The target is the divalent-cation tolerance protein CutA from an unclassified Thermococcus.

Target sequence: MEAVLVYTTFPDWESAKKIAREILERKLAVCANMREHEALYWWEDEIKEEKEVGVFFKTEVSKWKDLRNALLELHPYETPMISRIDLDKLNREYSEWMARVLFG

Starting nanobody, numbered sequentially along the chain: QVQLVESGGGLVQAGGSLRLSCAASRRVGISYDMAWFRQAPGKEREFVAKIRGINDSTTYGDSVKGRFTISRDNAEYLVYLQMDSLKPEDTAVYYCAAIKLLIPGVSGGEKYYWGQGTQVTVSS

Structure prediction before any mutation:
């Protein structure tokens, strides 16, 4: 079992929460950790500042392609960033719980 | 990349009703806001109604409030505009739009996908 995090951002709490719930209901991830943050980004030759909600999904590598595709289907952004972060090690009891939720 | 086709336009007498439909080439549920705009000859395109994908909340232009209702079907492929108490000034081409946010723009940046339009003519 190879645990990964999948990270993406949303424009507000409403979209983050609703889409995260859908992802968990499809058994594509076991957990979604959500945080509001300030984003600085280039737009039309200016640096803009906005608030976003970032979401880390906890899942297993075999779920990555389906999770990415579901996020692309549901995402309010036209071109969202969706990235996978591989985890080197995970404590055994948590790993076993993840496997029961995703595969059990 | 969503394609939209409007239908249901036509000629109707003042005081009458008409229902427009917008058929989407893919599900337009949570990931799109959906809207109707209209354009009368020689005028700028005017906002009519919007329904938010995330929560189905609706907003309306001042000139149609209380007379028009936007809704969508449960399968999320159709968006409707119910137009009641029609007036001659409602005569226009009506356009359906699907709206997403541009990236990285969280505010002020929207991507519009437009339909071809359907003519509504309201006679006295």
């Amino acid at each position: 079992m190879e645990a990964v995090l999948v990270y993406t951002t949303f424009p507000d709490w409403e979209s983050a929460k609703k889409i995260a719930r859908e992802i968990l209901e499809r058994k594509l991830a076991v957990c979604a950790n959500m945080r509001e943050h300030e984003a600085l980004y280039w737009w039309e030759d200016e640096i803009k500042e906005e608030k976003e909600v970032g979401v880390f999904f906890k899942t297993e590598v075999s779920k990555w392609k389906d999770l990415r595709n579901a996020l692309l289907e549901l995402h309010p952004y036209e071109t969202p960033m969706i990235s996978r972060i591989d985890l080197d090690k995970l404590n055994r009891e948590y790993s076993e719980w993840m496997a029961r939720v995703l595969f059990g | 990349q969503v394609q939209l086709v409007e239908s249901g336009g036509g000629l109707v007498q003042a005081g009458g009703s008409l229902r427009l439909s917008c058929a989407a080439s893919r599900r337009v549920g949570i990931s799109y806001d959906m809207a109707w705009f209209r354009q009368a000859p020689g005028k700028e395109r005017e906002f009519v109604a919007k329904i938010r994908g995330i929560n189905d909340s609706t907003t309306y232009g001042d000139s149609v409030k209380g007379r028009f209702t936007i809704s969508r079907d449960n399968a999320e492929y159709l968006v409707y505009l119910q137009m009641d108490s029609l007036k001659p000034e409602d005569t226009a081409v009506y356009y359906c739009a699907a709206i997403k946010l541009l990236i990285p723009g969280v505010s002020g940046g929207e991507k519009y996908y437009w339909g071809q339009g359907t003519q509504v003519t309201v006679s006295s």

All structures and effects on binding described here come from prediction, so they are plausible estimates rather than measurements.

## Variant 1: Y113K

Replacing Y113 in the binder's CDR3 with lysine makes predicted binding much weaker than in the starting design. The tyrosine hydrogen bonds to E78 in a target loop. Lysine might seem a natural partner for a glutamate, but the variant cannot be placed on the target with confidence, so its contacts are unknown. A rigid ring may present a hydrogen bond donor here better than a flexible chain does.

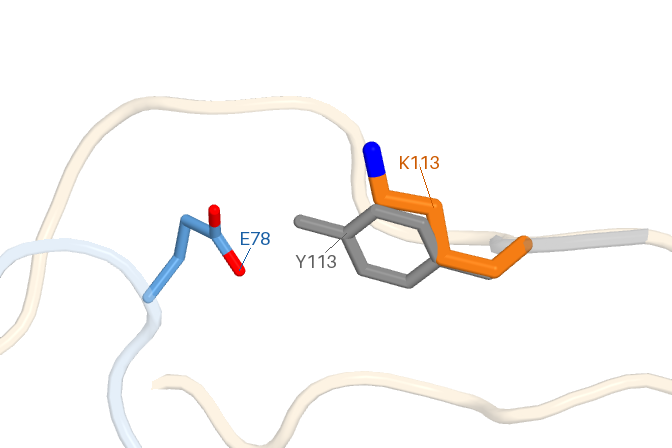
Y113K, laid onto the earlier design's pose near target E78, with the old side chain in gray, the new one in orange and target residues in blue. The close-ups each come from a single predicted structure, whose polar contacts are dashed; the text goes by what most predictions agree on, which may be fewer bonds.

## Variant 2: I54L

The CDR2 replacement I54L is strongly disfavored by the calculation. Isoleucine rests against E14, S15 and K18 on a target helix, and its backbone hydrogen bonds to K18. With leucine, no reliable binding arrangement emerges. The two are similarly hydrophobic, which points to shape: isoleucine branches right next to the backbone, and leucine one carbon farther out.

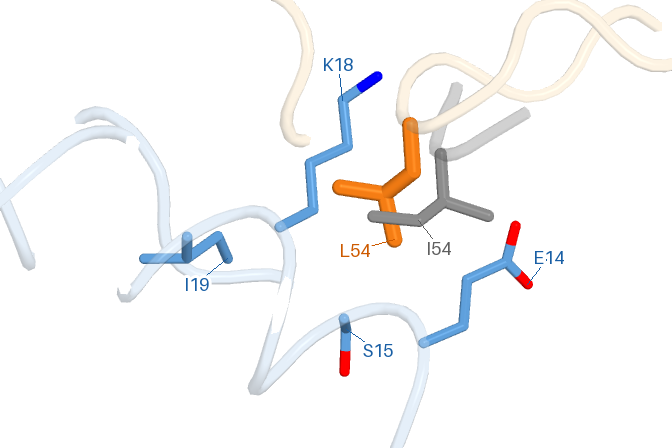
I54L beside target E14, S15, K18 and I19.

## Variant 3: I30Y

With I30Y in CDR1, the modelled interaction gets stronger. Isoleucine touches target K18 and L74, whereas tyrosine keeps only K18. Over in CDR3, binder L102 gains contact with target E78. A broad aromatic ring can lie along a lysine's hydrocarbon chain and near its charge, which may explain the gain. This variant becomes the running best.

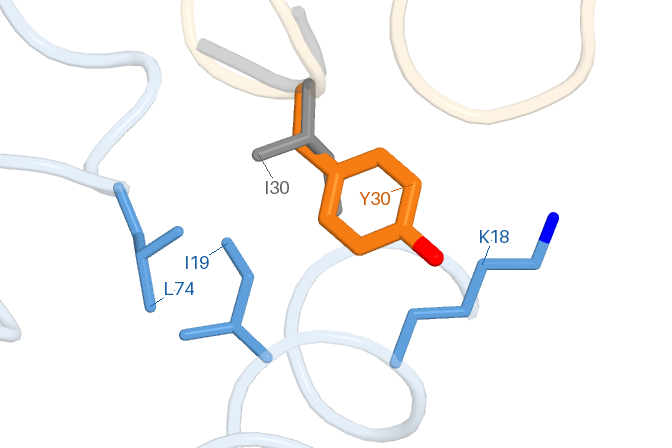
I30Y with target K18, I19 and L74.

## Variant 4: Y30L, S31N, I103R

Predicted binding is weaker when Y30L and S31N in CDR1 are combined with I103R in CDR3. L30 gives up the tyrosine's contact with target K18 and only grazes L74. N31 stays against target L74, as the serine does, and hydrogen bonds to the backbone of E73. R103 meets the same target rings as isoleucine, Y41 and W43, but brings a charge to them. Either the lost lysine contact or this charge could be costly, and the effects cannot be separated.

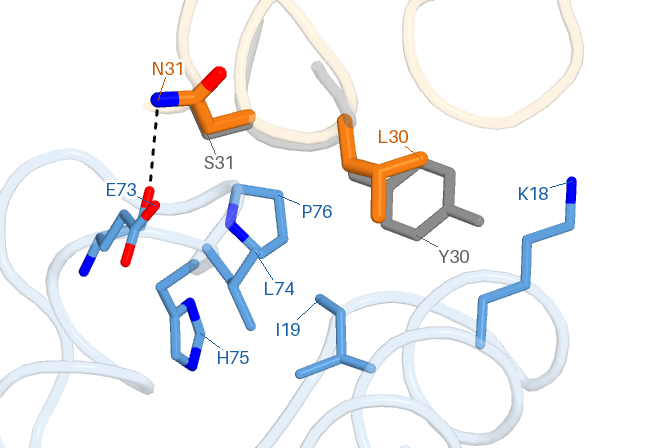
S31N and Y30L among target K18, I19, E73, L74, H75 and P76.

## Variant 5: P104H

P104H in CDR3 leaves predicted binding about the same. Proline lies against Y41 and E52 on the target's strands. Histidine keeps both contacts and adds hydrogen bonds, to E52 through its side chain and to Y41 through its backbone. Binder K100 also reaches target Y77, and L102 pairs its backbone with that of E78. The new bonds may merely offset the loss of proline's rigidity and the cost of taking polar groups out of water. The running best remains variant 3.

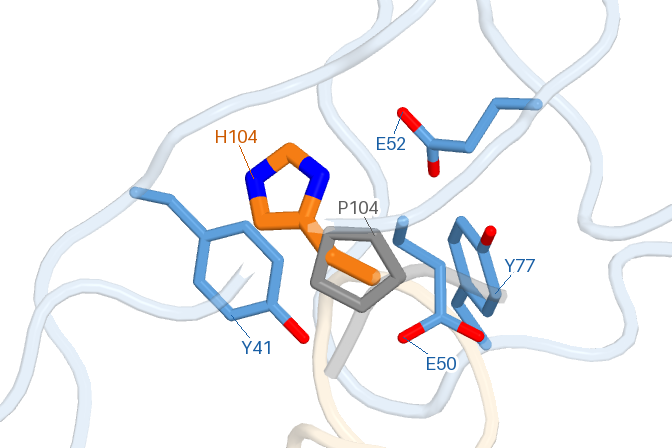
P104H near target Y41, E50, E52 and Y77.

## Variant 6: K100I, P104W, S107R

The calculation heavily disfavors the CDR3 combination K100I, P104W and S107R. In the running best, K100 hydrogen bonds to the backbone of target H75 and lies against E78, P104 touches Y41 and E52, and S107 hydrogen bonds to E50. The variant has no dependable modelled position on the target. Isoleucine cannot make lysine's side-chain bond, and tryptophan and arginine add considerable bulk, so any of the three could be responsible.

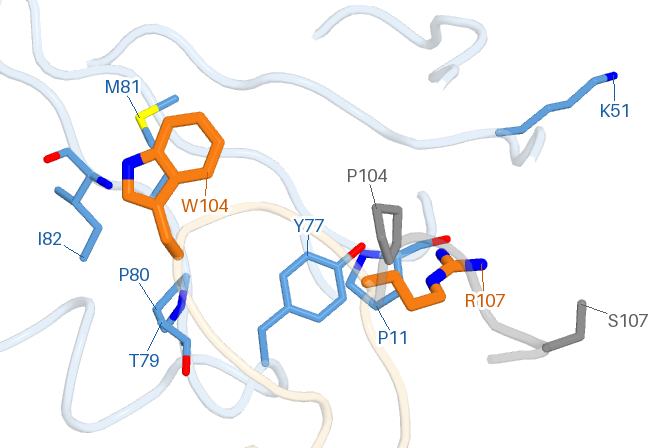
P104W and S107R, laid onto the earlier design's pose, with target P11, K51, Y77, T79, P80, M81 and I82.

## Variant 7: L101Y

Under the CDR3 replacement L101Y, the modelled interaction gets much weaker. Leucine nestles against target P11 and Y77, while its backbone hydrogen bonds to the backbones of P76 and E78. The tyrosine variant yields no trustworthy complex. Its longer, rigid side chain may not fit this spot without disturbing the backbone pairing.

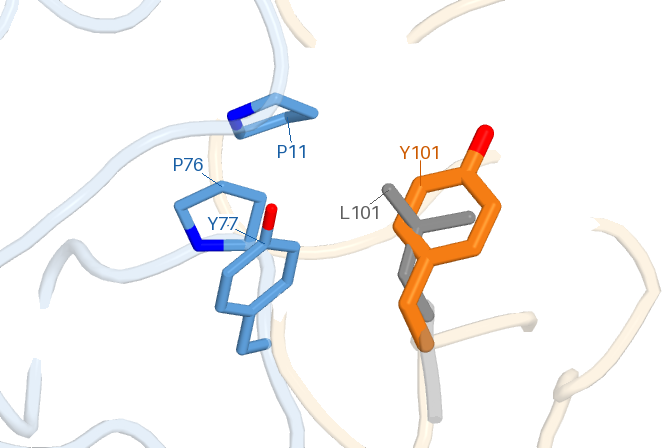
L101Y beside target P11, P76 and Y77.

## Variant 8: Y30H

Predicted binding is far weaker with Y30H in CDR1. The tyrosine lies on target K18, but with histidine the binder's placement becomes too uncertain to read contacts from. Aromatic character alone does not seem to be enough. Histidine is smaller and more polar than either tyrosine or the original isoleucine, and may cover the lysine's chain less well.

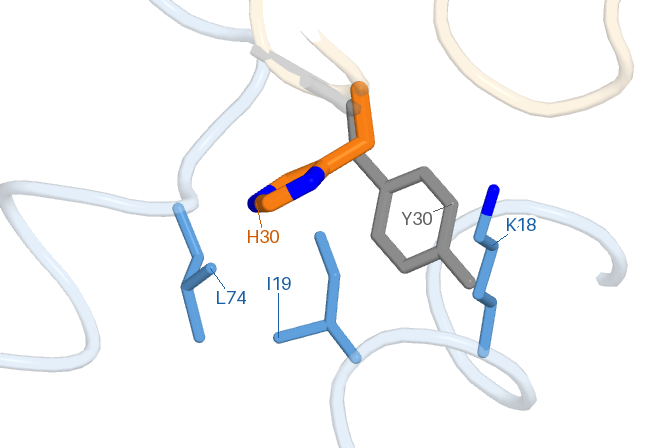
Y30H with target K18, I19 and L74.

## Variant 9: I54T, K100R, G105P

Together, I54T in CDR2 and K100R and G105P in CDR3 make no appreciable difference to predicted binding. T54 retains contact with target E14 and S15 and the backbone bond to K18. It loses the packing against K18 but adds a hydrogen bond to E14. Threonine branches like isoleucine, which fits the idea that shape matters here.

R100 keeps the bond to the backbone of target H75, touches Y77 and forms a salt bridge with E78. P105 trades glycine's backbone bond to target Y77 for contact with A39, Y41 and E52. The neighbors shift as well: binder L102 leaves target W43 and pairs with the backbones of E78 and T79, while binder I103 moves from Y41 to T79. Gains and losses may cancel, and none of these replacements is carried forward.

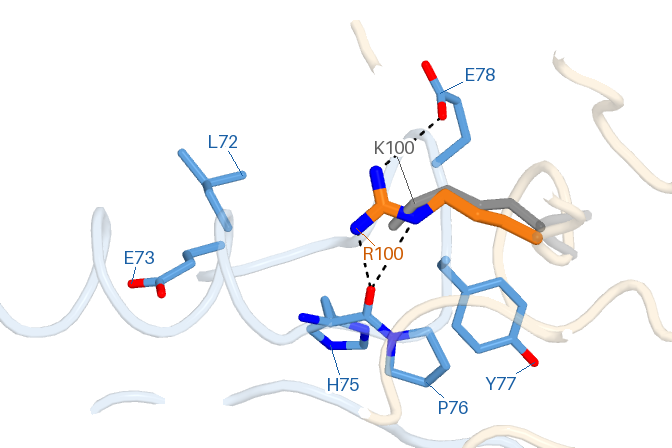
K100R among target L72, E73, H75, P76, Y77 and E78.

## Variant 10: L101K

L101K in CDR3 is disfavored by the calculation. Lysine preserves leucine's contacts with target P11 and Y77 and the backbone bonds to P76 and E78, and binder R27 even gains a salt bridge with target E73. The contacts therefore do not explain the loss. One possibility is that a charge is costly against these largely nonpolar rings. Taken with L101Y, the result suggests a need for a medium-sized hydrophobic side chain.

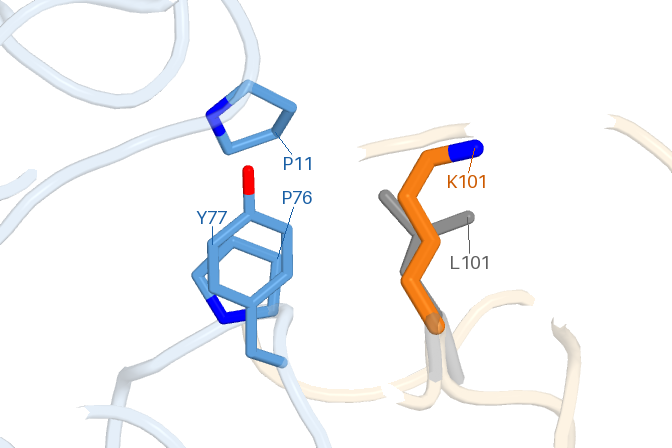
L101K next to target P11, P76 and Y77.

## Variant 11: I103V, P104H, G108I

Predicted binding is stronger with I103V, P104H and G108I, all in CDR3. V103 keeps contact with target W43 and exchanges Y41 for T79. H104 again lies against target Y41 and E52 and hydrogen bonds to both. Glycine at 108 has no consistent target partner, whereas isoleucine reaches Y41, W43 and K48. Elsewhere, binder R27 forms a salt bridge with target E73, K100 touches Y77, and L102 swaps its packing against E78 for a backbone bond.

Covering the target's aromatic patch with isoleucine is a plausible source of the gain. However, only P104H has been tried alone, with little effect, so the credit stays with the combination. All three replacements enter the running best.

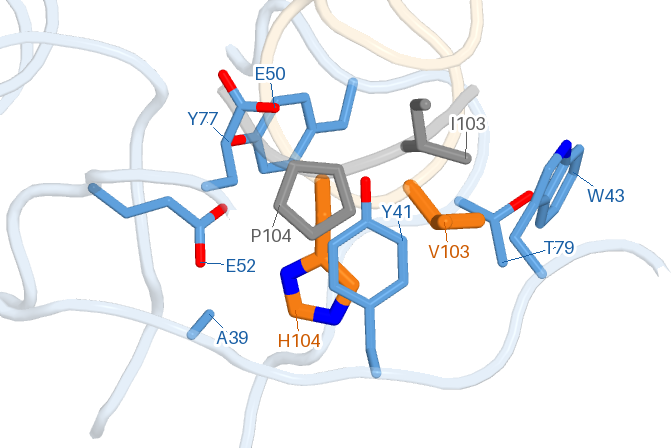
P104H and I103V with target A39, Y41, W43, E50, E52, Y77 and T79.

## Variant 12: V106R

The calculation favors V106R in CDR3. In the running best, valine contributes a backbone hydrogen bond to target E50. Arginine keeps it and extends to D12 in a target loop, forming a salt bridge. A long, positive side chain appears to suit this acidic area, adding an interaction without sacrificing the existing one. R106 is carried forward in the new running best.

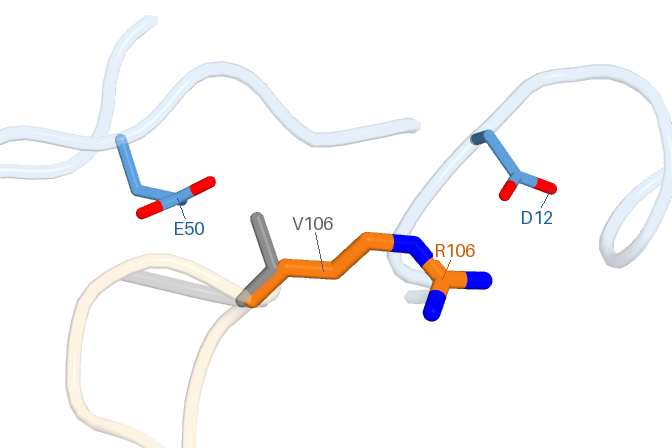
V106R near target D12 and E50.

## Variant 13: G105A

The modelled interaction weakens sharply with G105A in CDR3. Glycine's backbone hydrogen bonds to target Y77, while alanine loses that bond and touches E50. Next door, binder H104 loses its backbone bond to target Y41 and its packing against E52, although K100 gains a bond to the backbone of Y77. The added methyl group seems to rearrange the loop. Lack of room is unlikely to be the whole reason, since proline is tolerated here in variant 9, albeit with different neighbors.

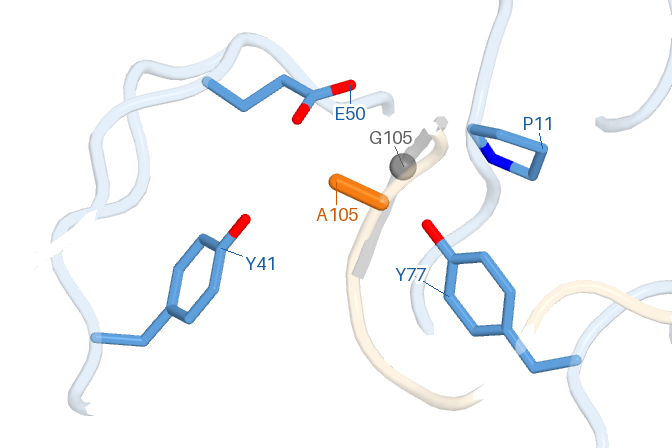
G105A among target P11, Y41, E50 and Y77.

## Variant 14: V103I, H104V, I108E

Combining V103I, H104V and I108E in CDR3 gives much weaker predicted binding. I103 touches target W43 and T79 just as valine does. V104 stays against target Y41 and E52 but lacks histidine's hydrogen bonds to them. E108 still meets target Y41 and W43, but loses K48 and brings a negative charge close to E50. Binder R106 also loses its backbone bond to E50, while K100 gains one to the backbone of target Y77. Charge repulsion and lost hydrogen bonds are both likely costs, though their shares are unknown.

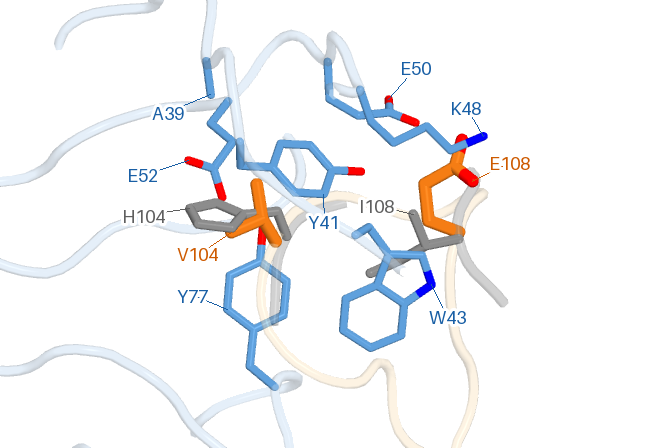
H104V and I108E with target A39, Y41, W43, K48, E50, E52 and Y77.

## Variant 15: R106E

With R106E in CDR3, the modelled interaction gets weaker. The backbone bond to target E50 survives, but the salt bridge with D12 is gone. Valine and glutamate both make the backbone bond and both fare worse than arginine, which supports the inference that the positive side chain is what helps here.

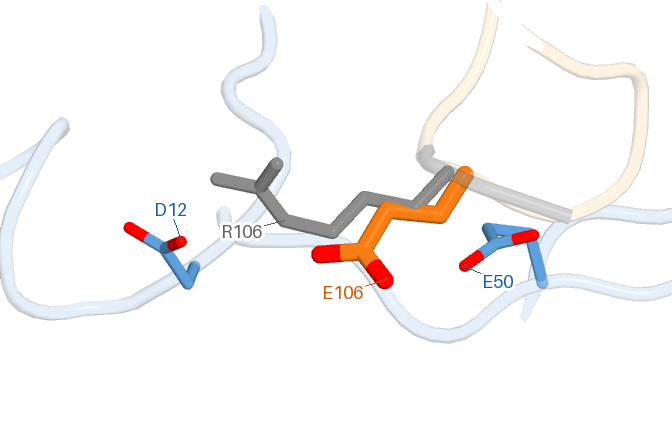
R106E beside target D12 and E50.

## Variant 16: V103A

The CDR3 replacement V103A is disfavored by the calculation. Valine sits against target W43 and T79, while alanine loses W43 and only brushes Y77 and T79. Binder H104 no longer rests on target E52, and R106 loses its backbone bond to E50, although S107 gains a hydrogen bond to Y41. Alanine is probably too small to reach the tryptophan and support the surrounding loop.

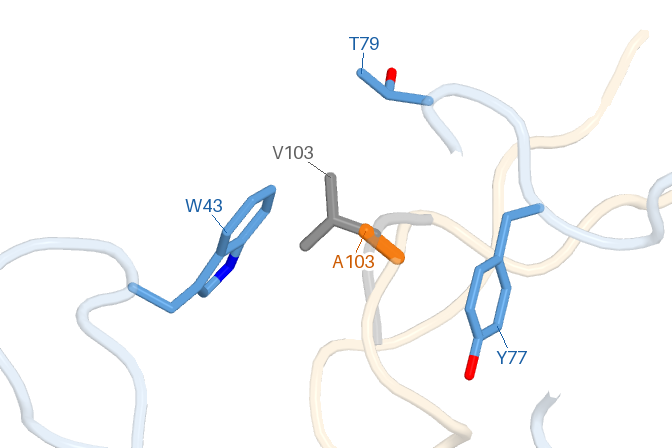
V103A with target W43, Y77 and T79.

## Variant 17: G105N

Predicted binding is far weaker after G105N in CDR3. In place of glycine's bond to target Y77, asparagine lies against E50, bonds to it through its own backbone and hydrogen bonds to the backbone of K51. Binder K100 gains a bond to the backbone of target Y77, but H104 and R106 lose their backbone bonds to Y41 and E50, respectively. As with alanine, position 105 turns toward E50, and its new contacts apparently fail to compensate for disturbing its neighbors.

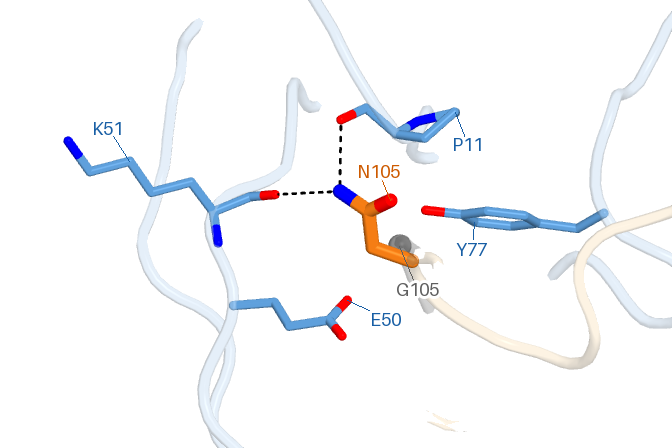
G105N near target P11, E50, K51 and Y77.

## The resulting design and the target's preferences

The best design overall is variant 12, which carries I30Y, I103V, P104H, V106R and G108I. Its predicted binding is much stronger than that of the starting nanobody, though the modelled interface is only moderately certain.

Final sequence: QVQLVESGGGLVQAGGSLRLSCAASRRVGYSYDMAWFRQAPGKEREFVAKIRGINDSTTYGDSVKGRFTISRDNAEYLVYLQMDSLKPEDTAVYYCAAIKLLVHGRSIGEKYYWGQGTQVTVSS

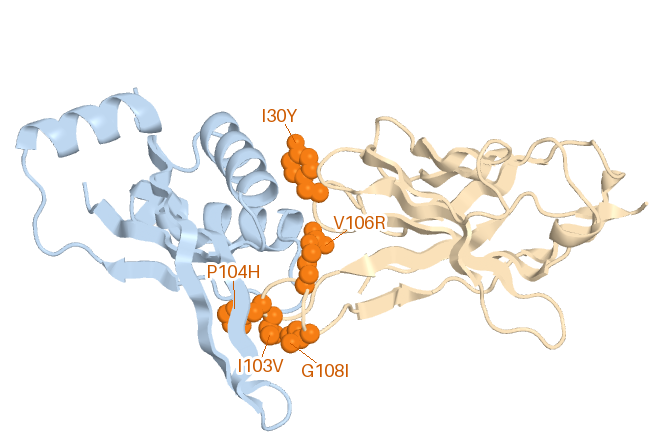
The whole final complex, with the target in pale blue, the binder in pale orange and the side chains that differ from the start as orange spheres.

CDR3 carries most of the modelled interface. Along the target loop from H75 to T79, the predictions favor backbone pairing by binder residues 101 and 102, with leucine at 101 against P11 and Y77. They also favor keeping a long, positive side chain at 100 and tyrosine at 113, both beside target E78.

Around target Y41 and W43, the favored design has branched hydrophobic side chains at 103 and 108. Histidine at 104 and serine at 107 hydrogen bond to target E52 and E50, and arginine at 106 reaches D12. Glycine is the best-supported choice at 105. On the target's helices, the predictions favor tyrosine at binder position 30 against K18, and a side chain branched near the backbone, such as isoleucine, at 54.

The calculation disfavors histidine at 30, leucine at 54, tyrosine or lysine at 101, alanine at 103, alanine or asparagine at 105, and lysine at 113. It also argues against negative charge near target D12 and E50, directly at binder position 106 and more tentatively at 108.